The target is a SAM-dependent methyltransferase from Bacillota, a member of the enzyme class that transfers methyl groups from S-adenosylmethionine.

Target sequence: MIPCSNRIQEILEWVNGDCIADIGCDHAYVVCNAILNHQSKKGYACDVAQGPLDNAKKTIEDNELSDFVSCRLLDGIQGLNEDVDQIIICGMGAKLIIDILSKGNLHSGLRFLLSSHKDDFILREYLRDHNIHIVREKMIYDNGHYYPILDCVVKDHIQDISTSQLHFGMNMKMDSTYLSYLDFEENKYKNILSKVNKPEFLEKIEYIKEIRTQRIS

The binder is a 70-residue minibinder with this starting sequence: MDLELIESVDYDVTINVNGKKHKQKLRIMKFERRGEIFYRGKALKKDEKVPRKEIRPMMDKLIEELKKKQ

Predicted starting complex, target first:
């Protein structure tokens, strides 16, 4: 396995497509490790810029993966090969991920691994509204920040997602990292409320309480 | 992580490259997560003279053999 960050290792754990695409691939550690671990049969390292693709080409060549991984200079997922069954879009903001998804031709059964570094609510709202079901989530902590990883599949109907889940996670793995994330968010809202009276932050604390009580059964 | 390693089997195989035989050790690992079974494989101390394209069909064959032994 090619050495990579904890964030990439957590994403890689959920890679299971036969033909995968790594969008905004950087050094292409996700797609290359998926091939090396025999998790996938082939893949595409994709970016809009040549610089990141040059890094990806070096990783592919250094590991003898040229027969399995191809580089593509693409704007998001436009023109992506039809045999791709799992698309990885990580390391971007929610608005950019949404823009990429909105310009793609998404067929039923296509899977995504998504990870935004901000604005998770608007990402989950978009996914719900566009029949992209969140099958499961996990929270990771990396470089001082919490990031969800969303495992998604395109369907033909809207997923039932509560407001608390839109804010804080759908089918989220209930582990120590997620609990720490909930504590961090709750303390943030309590601290704001000590200074100003804003009902919307009281609502967010109630949503966190709802999430916590779902664990007790 | 949540991946539970169920079984790991090492195979010593012979791979024919341009008429010459090379020994290569391959590891097949069976994992379980949330009731789903999946397999991963890797070449241990890969011989530089054995291209990955020659390893992959042998890996696929060994995984199929392991599935049959459930």
């Amino acid at each position: 396995m090619i050495p990579c960050s904890n964030r990439i290792q957590e994403i890689l754990e959920w890679v299971n497509g036969d033909c995968i695409a790594d969008i905004g691939c950087d050094h292409a550690y996700v797609v290359c490790n998926a091939i090396l671990n025999h998790q996938s049969k082939k893949g595409y390292a994709c970016d809009v810029a040549q610089g990141p693709l040059d890094n990806a080409k070096k990783t592919i060549e250094d590991n003898e993966l040229s027969d399995f991984v191809s580089c593509r200079l693409l704007d998001g997922i436009q023109g992506l090969n039809e045999d791709v069954d799992q698309i990885i879009i990580c390391g971007m903001g929610a608005k950019l991920i949404i823009d990429i998804l909105s310009k793609g031709n998404l067929h039923s059964g296509l899977r995504f691994l998504l990870s935004s570094h901000k604005d998770d609510f608007i990402l989950r709202e978009y996914l719900r509204d566009h029949n992209i079901h969140i099958v499961r989530e996990k929270m990771i902590y990396d470089n001082g920040h919490y990031y969800p990883i969303l495992d998604c599949v395109v369907k033909d109907h809207i997923q039932d997602i509560s407001t608390s889940q839109l804010h804080f996670g759908m089918n989220m793995k209930m582990d120590s990292t997620y609990l720490s994330y909930l504590d961090f968010e709750e303390n943030k809202y309590k601290n704001i409320l000590s200074k100003v009276n804003k009902p919307e932050f009281l609502e967010k604390i109630e949503y966190i309480k709802e999430i916590r009580t779902q664990r007790i059964s | 992580m949540d991946l539970e390693l169920i079984e790991s089997v090492d195979y010593d195989v012979t791979i024919n490259v341009n008429g010459k035989k090379h020994k290569q050790k391959l590891r097949i690992m069976k994992f379980e997560r949330r009731g789903e079974i999946f397999y991963r494989g890797k070449a241990l101390k890969k011989d530089e003279k054995v291209p990955r394209k020659e390893i992959r069909p042998m890996m696929d064959k060994l995984i199929e053999e392991l599935k049959k032994k459930q």

The site on the target is made mostly of helices and loops. It includes the stretch from I35 to Q39, a patch around E64 and F68, and a region formed by E13, W14, R136 and K173. All structures and binding outcomes described here come from computation, and none has been measured. Each variant carries one or more replacements in the binder and is compared with the best design so far.

D2->Y is predicted to destabilize the complex. In the starting design, this loop aspartate forms a salt bridge with target K173. Tyrosine has no negative charge to offer the lysine, which may explain the result, although the variant cannot be placed reliably on the target.

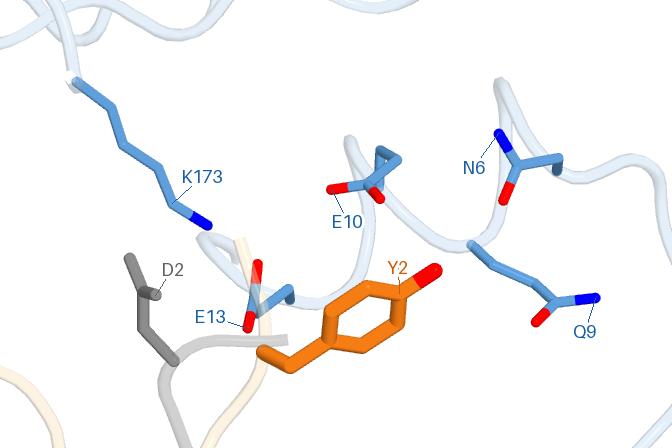
D2->Y overlaid on the earlier pose, with the old side chain in gray, the new one in orange and target residues, including E13 and K173, in blue. The close-ups each come from a single predicted structure, whose polar contacts are dashed; the text follows the consensus of the predictions, so the two can differ.

K42->Y underperforms in silico. The lysine, on the binder's third strand, only grazes target L36, and the position of the tyrosine variant is uncertain. So slight a contact does not explain the loss.

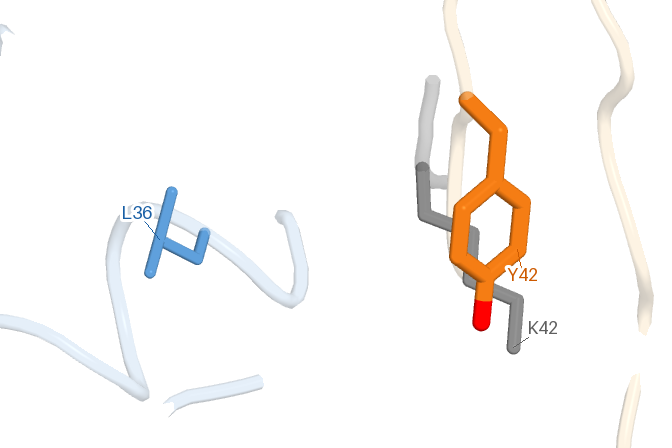
K42->Y beside target L36.

With G41->H, the modelled interface deteriorates. Binder G41, also on the third strand, makes a backbone-to-backbone hydrogen bond with target N37. No dependable pose emerges for the variant, but two backbones this close plausibly leave little room for a histidine ring.

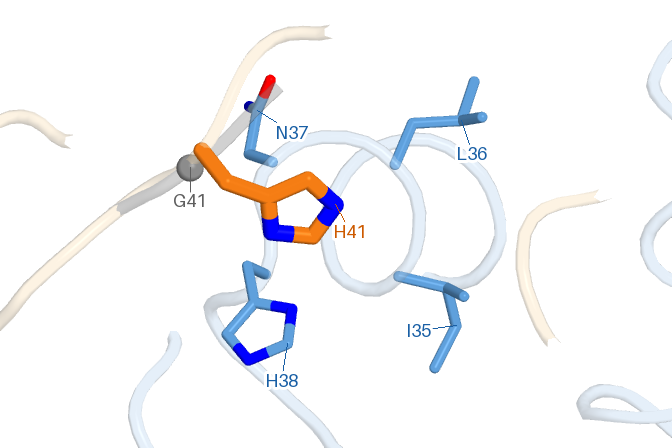
G41->H overlaid on the earlier pose, near target L36, N37 and H38.

M59->Y + D60->Y is computed to be unfavorable. Both positions lie on the binder's helix and meet target H38, the methionine by packing and the aspartate by a hydrogen bond. Two bulky rings may crowd that histidine, but the binding mode is unresolved and neither replacement can be blamed alone.

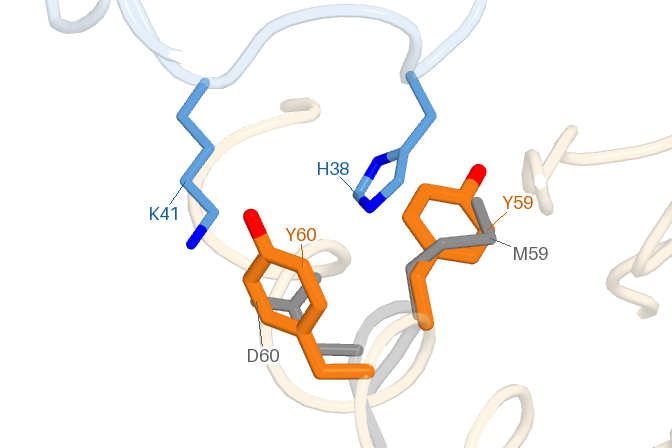
M59->Y + D60->Y overlaid on the earlier pose, with target H38 and K41.

R40->V is expected to hurt. From the third strand, the arginine lies against target N37 and Q39. The variant has no trustworthy placement, though a short, branched valine probably lacks the reach to keep these contacts.

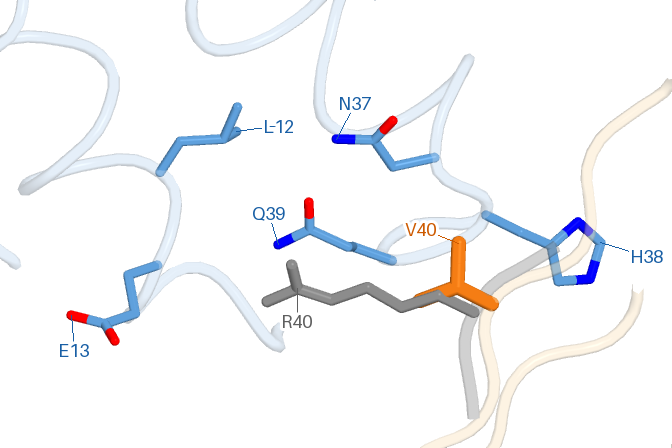
R40->V overlaid on the earlier pose, near target E13, N37 and Q39.

K53->E underperforms the starting design in silico. This helix lysine only brushes target D67 and F68, and the glutamate's contacts cannot be assigned. Charges interact without close packing, however, so repulsion from target D67 is a possible cause.

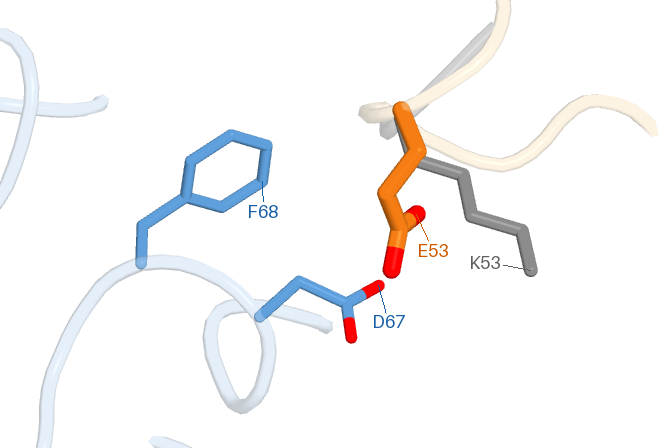
K53->E overlaid on the earlier pose, with target D67 and F68.

R56->F is predicted to stabilize the complex greatly. The helix arginine packs against target H38 and F68 and hydrogen bonds to the backbone of target S40. Phenylalanine gives up that bond, keeps both packing partners and adds target I35. An isoleucine and two rings make a largely nonpolar surface, which probably suits an aromatic side chain better than a charge that is costly to bury.

Elsewhere, binder M1, R33 and F38 gain packing against target K173, R136 and N16, respectively. Binder R33 loses its salt bridge to target E13, and binder I63 no longer rests on target H38. One replacement can thus alter contacts across a whole interface. This variant becomes the best design so far, and F56 is carried forward.

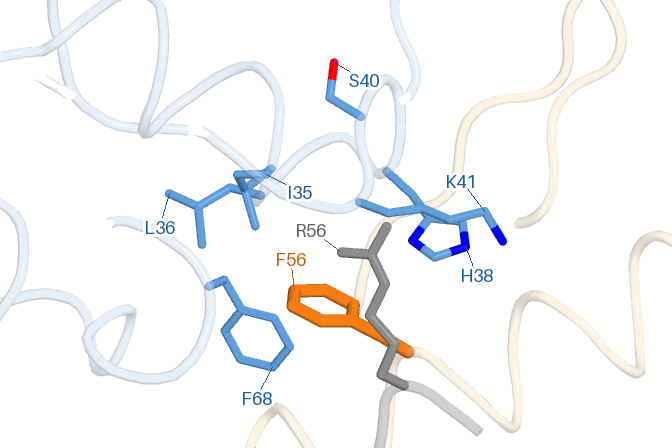
R56->F among target I35, H38, S40 and F68.

With E48->Y, the modelled interface deteriorates sharply. The glutamate sits in a binder loop and has only marginal contact with target E64, while the variant finds no convincing pose. The contacts do not account for a loss this large.

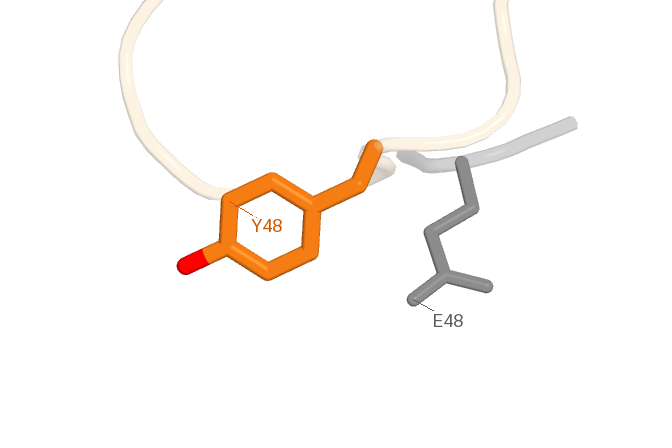
E48->Y overlaid on the earlier pose, with no target residue close enough to be drawn.

R40->K is computed to be unfavorable. In the best design so far, binder R40 hydrogen bonds to the backbone of target E13 and lies against target Q39. Lysine keeps the charge and the packing but loses the bond, which suggests that arginine's longer reach and guanidinium group matter. Binder R33 also gains a bond to that backbone, while binder M1 loses contact with target K173.

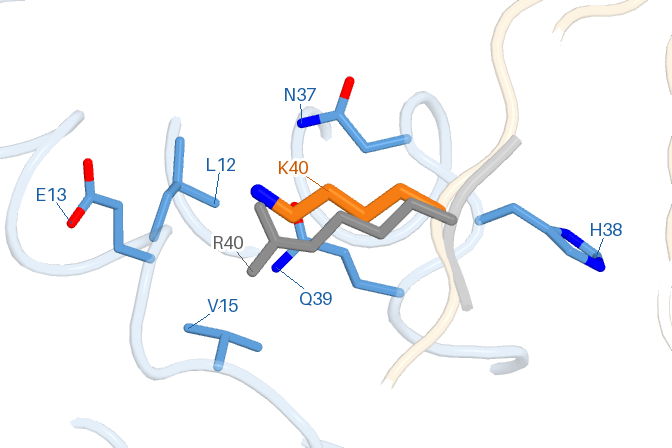
R40->K near target E13, N37 and Q39.

D60->E is expected to hurt. The longer side chain trades a hydrogen bond to target H38 for packing and a salt bridge with target K41. Meanwhile, binder R40 gains contact with target N37 but loses its bond to the target E13 backbone, and binder M1 parts from target K173. The new salt bridge apparently fails to repay these losses.

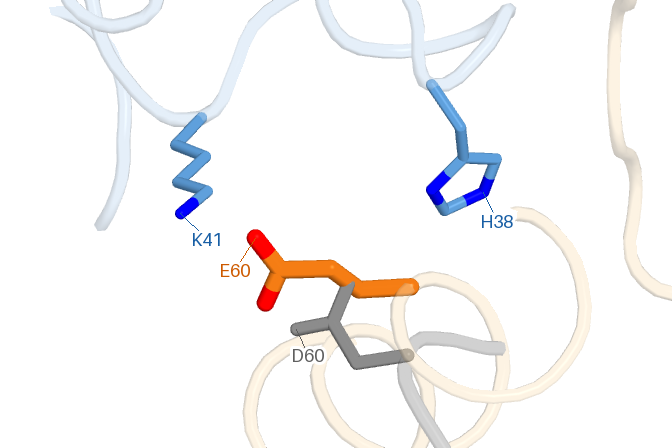
D60->E with target H38 and K41.

R52->E + F56->H is predicted to destabilize the complex severely. Binder R52, on the helix, packs against target L36, E64 and F68 and hydrogen bonds to the backbone of target N63. Glutamate there may repel target E64, while histidine offers a smaller, more polar ring than binder F56. The variant has no reliable pose, and the two effects cannot be separated.

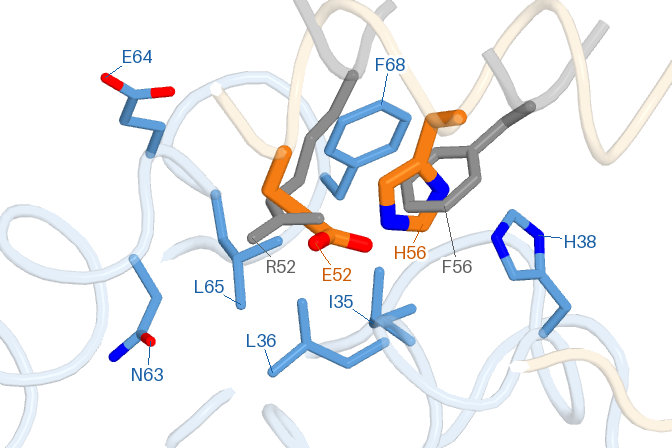
R52->E + F56->H near target I35, H38, E64 and F68.

R52->E + F56->E underperforms by a wide margin in silico. The same possible repulsion at binder position 52 now comes with a carboxylate where the phenyl ring meets target I35, H38 and F68. Either could be costly, and how this variant would sit on the target is unclear.

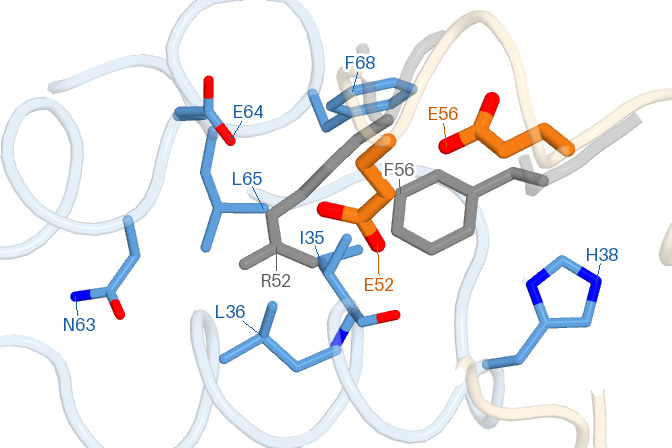
R52->E + F56->E overlaid on the earlier pose, near target I35, H38, E64 and F68.

R40->E + R52->H is computed to be highly unfavorable. It removes two arginines that bond to the target backbone, at E13 and N63, and yields no credible placement. The new glutamate may also be repelled by target E13, but each replacement's share of the loss is unknown.

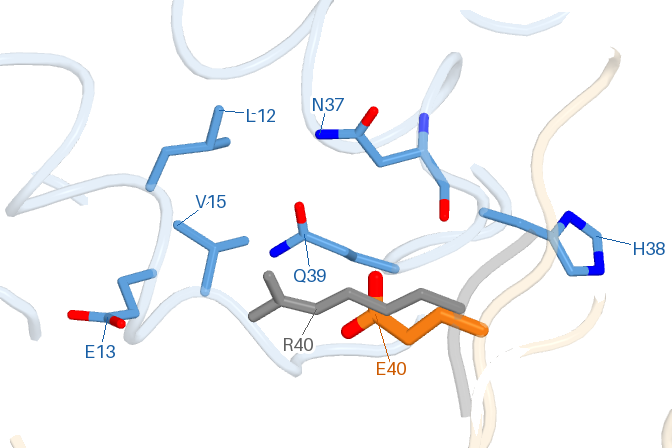
R40->E overlaid on the earlier pose, near target E13, N37 and Q39.

R52->G is expected to hurt badly. Glycine leaves no side chain to cover target L36, E64 and F68, and its flexibility tends to weaken helices. Both effects may contribute, although the variant's pose is too uncertain to tell.

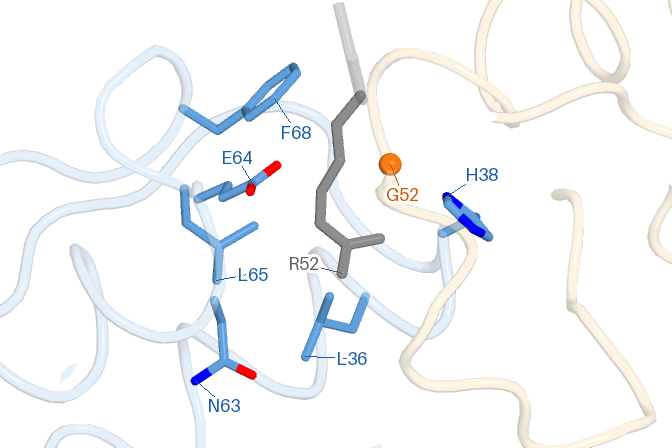
R52->G beside target L36, N63, E64 and F68.

With R40->Y, the modelled interface deteriorates markedly. The variant's contacts are unresolved, but a rigid ring probably cannot follow arginine's path along target Q39 to the backbone of target E13. Valine, lysine and tyrosine all fall short here, so neither charge nor bulk alone seems sufficient.

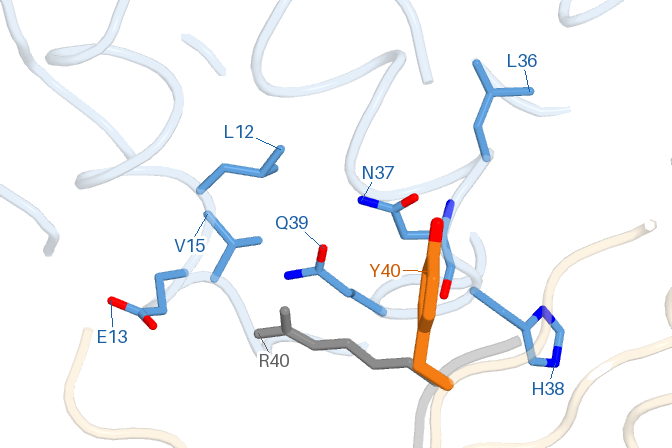
R40->Y overlaid on the earlier pose, near target E13, N37 and Q39.

F56->P is predicted to destabilize the complex strongly. Proline removes the ring that rests on target I35, H38 and F68, and no well-defined binding mode remains. Lacking a backbone amide hydrogen, proline may also distort the binder's helix.

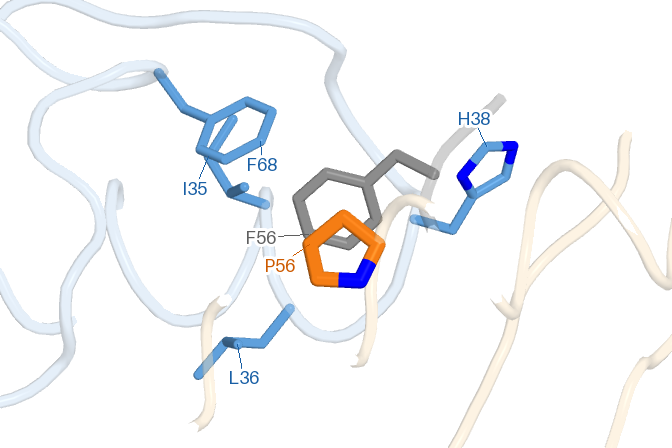
F56->P with target I35, L36, H38 and F68.

R52->I underperforms heavily in silico. Isoleucine packs against target E64 and hydrogen bonds to it through its own backbone, but the contacts with target L36, N63 and F68 are gone. So is the salt bridge from binder D2 to target K173. A side chain that branches right beside the backbone may fit this helix position poorly.

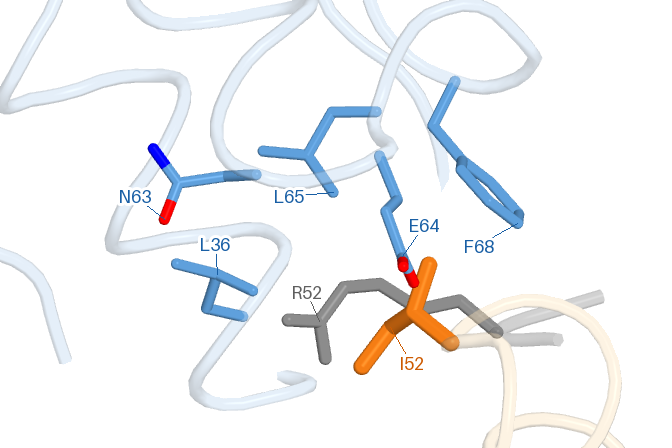
R52->I near target L36, N63, E64 and F68.

R34->D + R52->L is computed to be favorable. Binder R34, in a loop, only skims target R136 and S217, whereas aspartate forms a salt bridge with R136, turning a like-charge pairing into an attraction. Leucine gives up target L36 and N63 but keeps packing against both E64 and F68, the second of which isoleucine misses. Binder R33 also regains its bond to the target E13 backbone and stops packing against target R136.

Neither replacement is tested alone, so leucine may help, or it may be a cost that the aspartate outweighs. Both are carried forward.

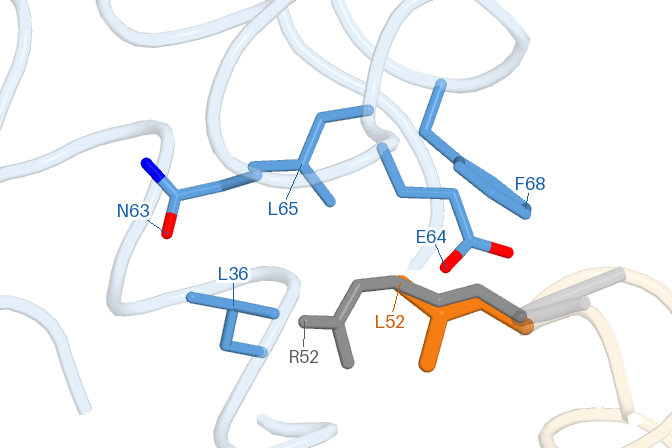
R52->L near target L36, N63, E64 and F68.

The best design overall carries R34->D + R52->L + R56->F and far outperforms the starting design in silico, with a confidently modelled interface.

Final sequence: MDLELIESVDYDVTINVNGKKHKQKLRIMKFERDGEIFYRGKALKKDEKVPLKEIFPMMDKLIEELKKKQ

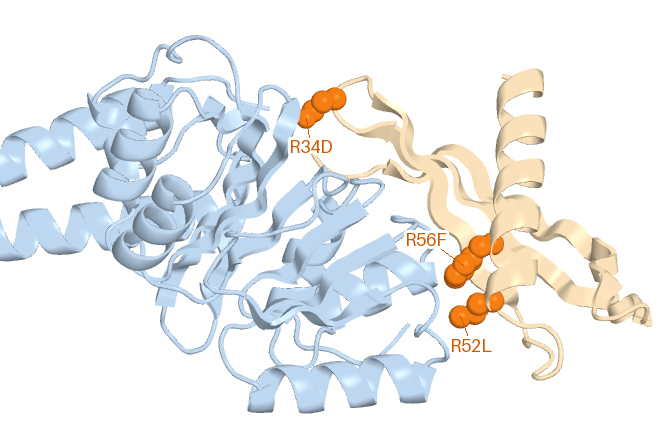
The whole final complex, with the target in pale blue, the binder in pale orange and the side chains that differ from the start as orange spheres.

For this target, the predictions favor a binder helix that covers the surface around target I35, H38 and F68. The clearest preference is for a nonpolar aromatic ring at binder position 56, where phenylalanine does far better than arginine or proline. Binder M59 and D60 support it by meeting target H38. Binder position 52 appears to need a side chain that reaches both target E64 and F68, as arginine does and as leucine does in the design with D34.

Beyond the helix, the predictions favor well-placed polar groups: arginine at binder position 40 for the target E13 backbone, glycine at 41 for a close approach to target N37, and aspartate at 2 for target K173. Aspartate at 34, facing target R136, is supported only as part of a pair. They disfavor glycine or isoleucine at 52, new acidic residues along the helix face from 52 to 56, and tyrosine at the peripheral positions 42 and 48. Even replacements that keep the charge, such as lysine at 40 or glutamate at 60, are expected to hurt, which suggests that length and shape matter at these positions as well as charge.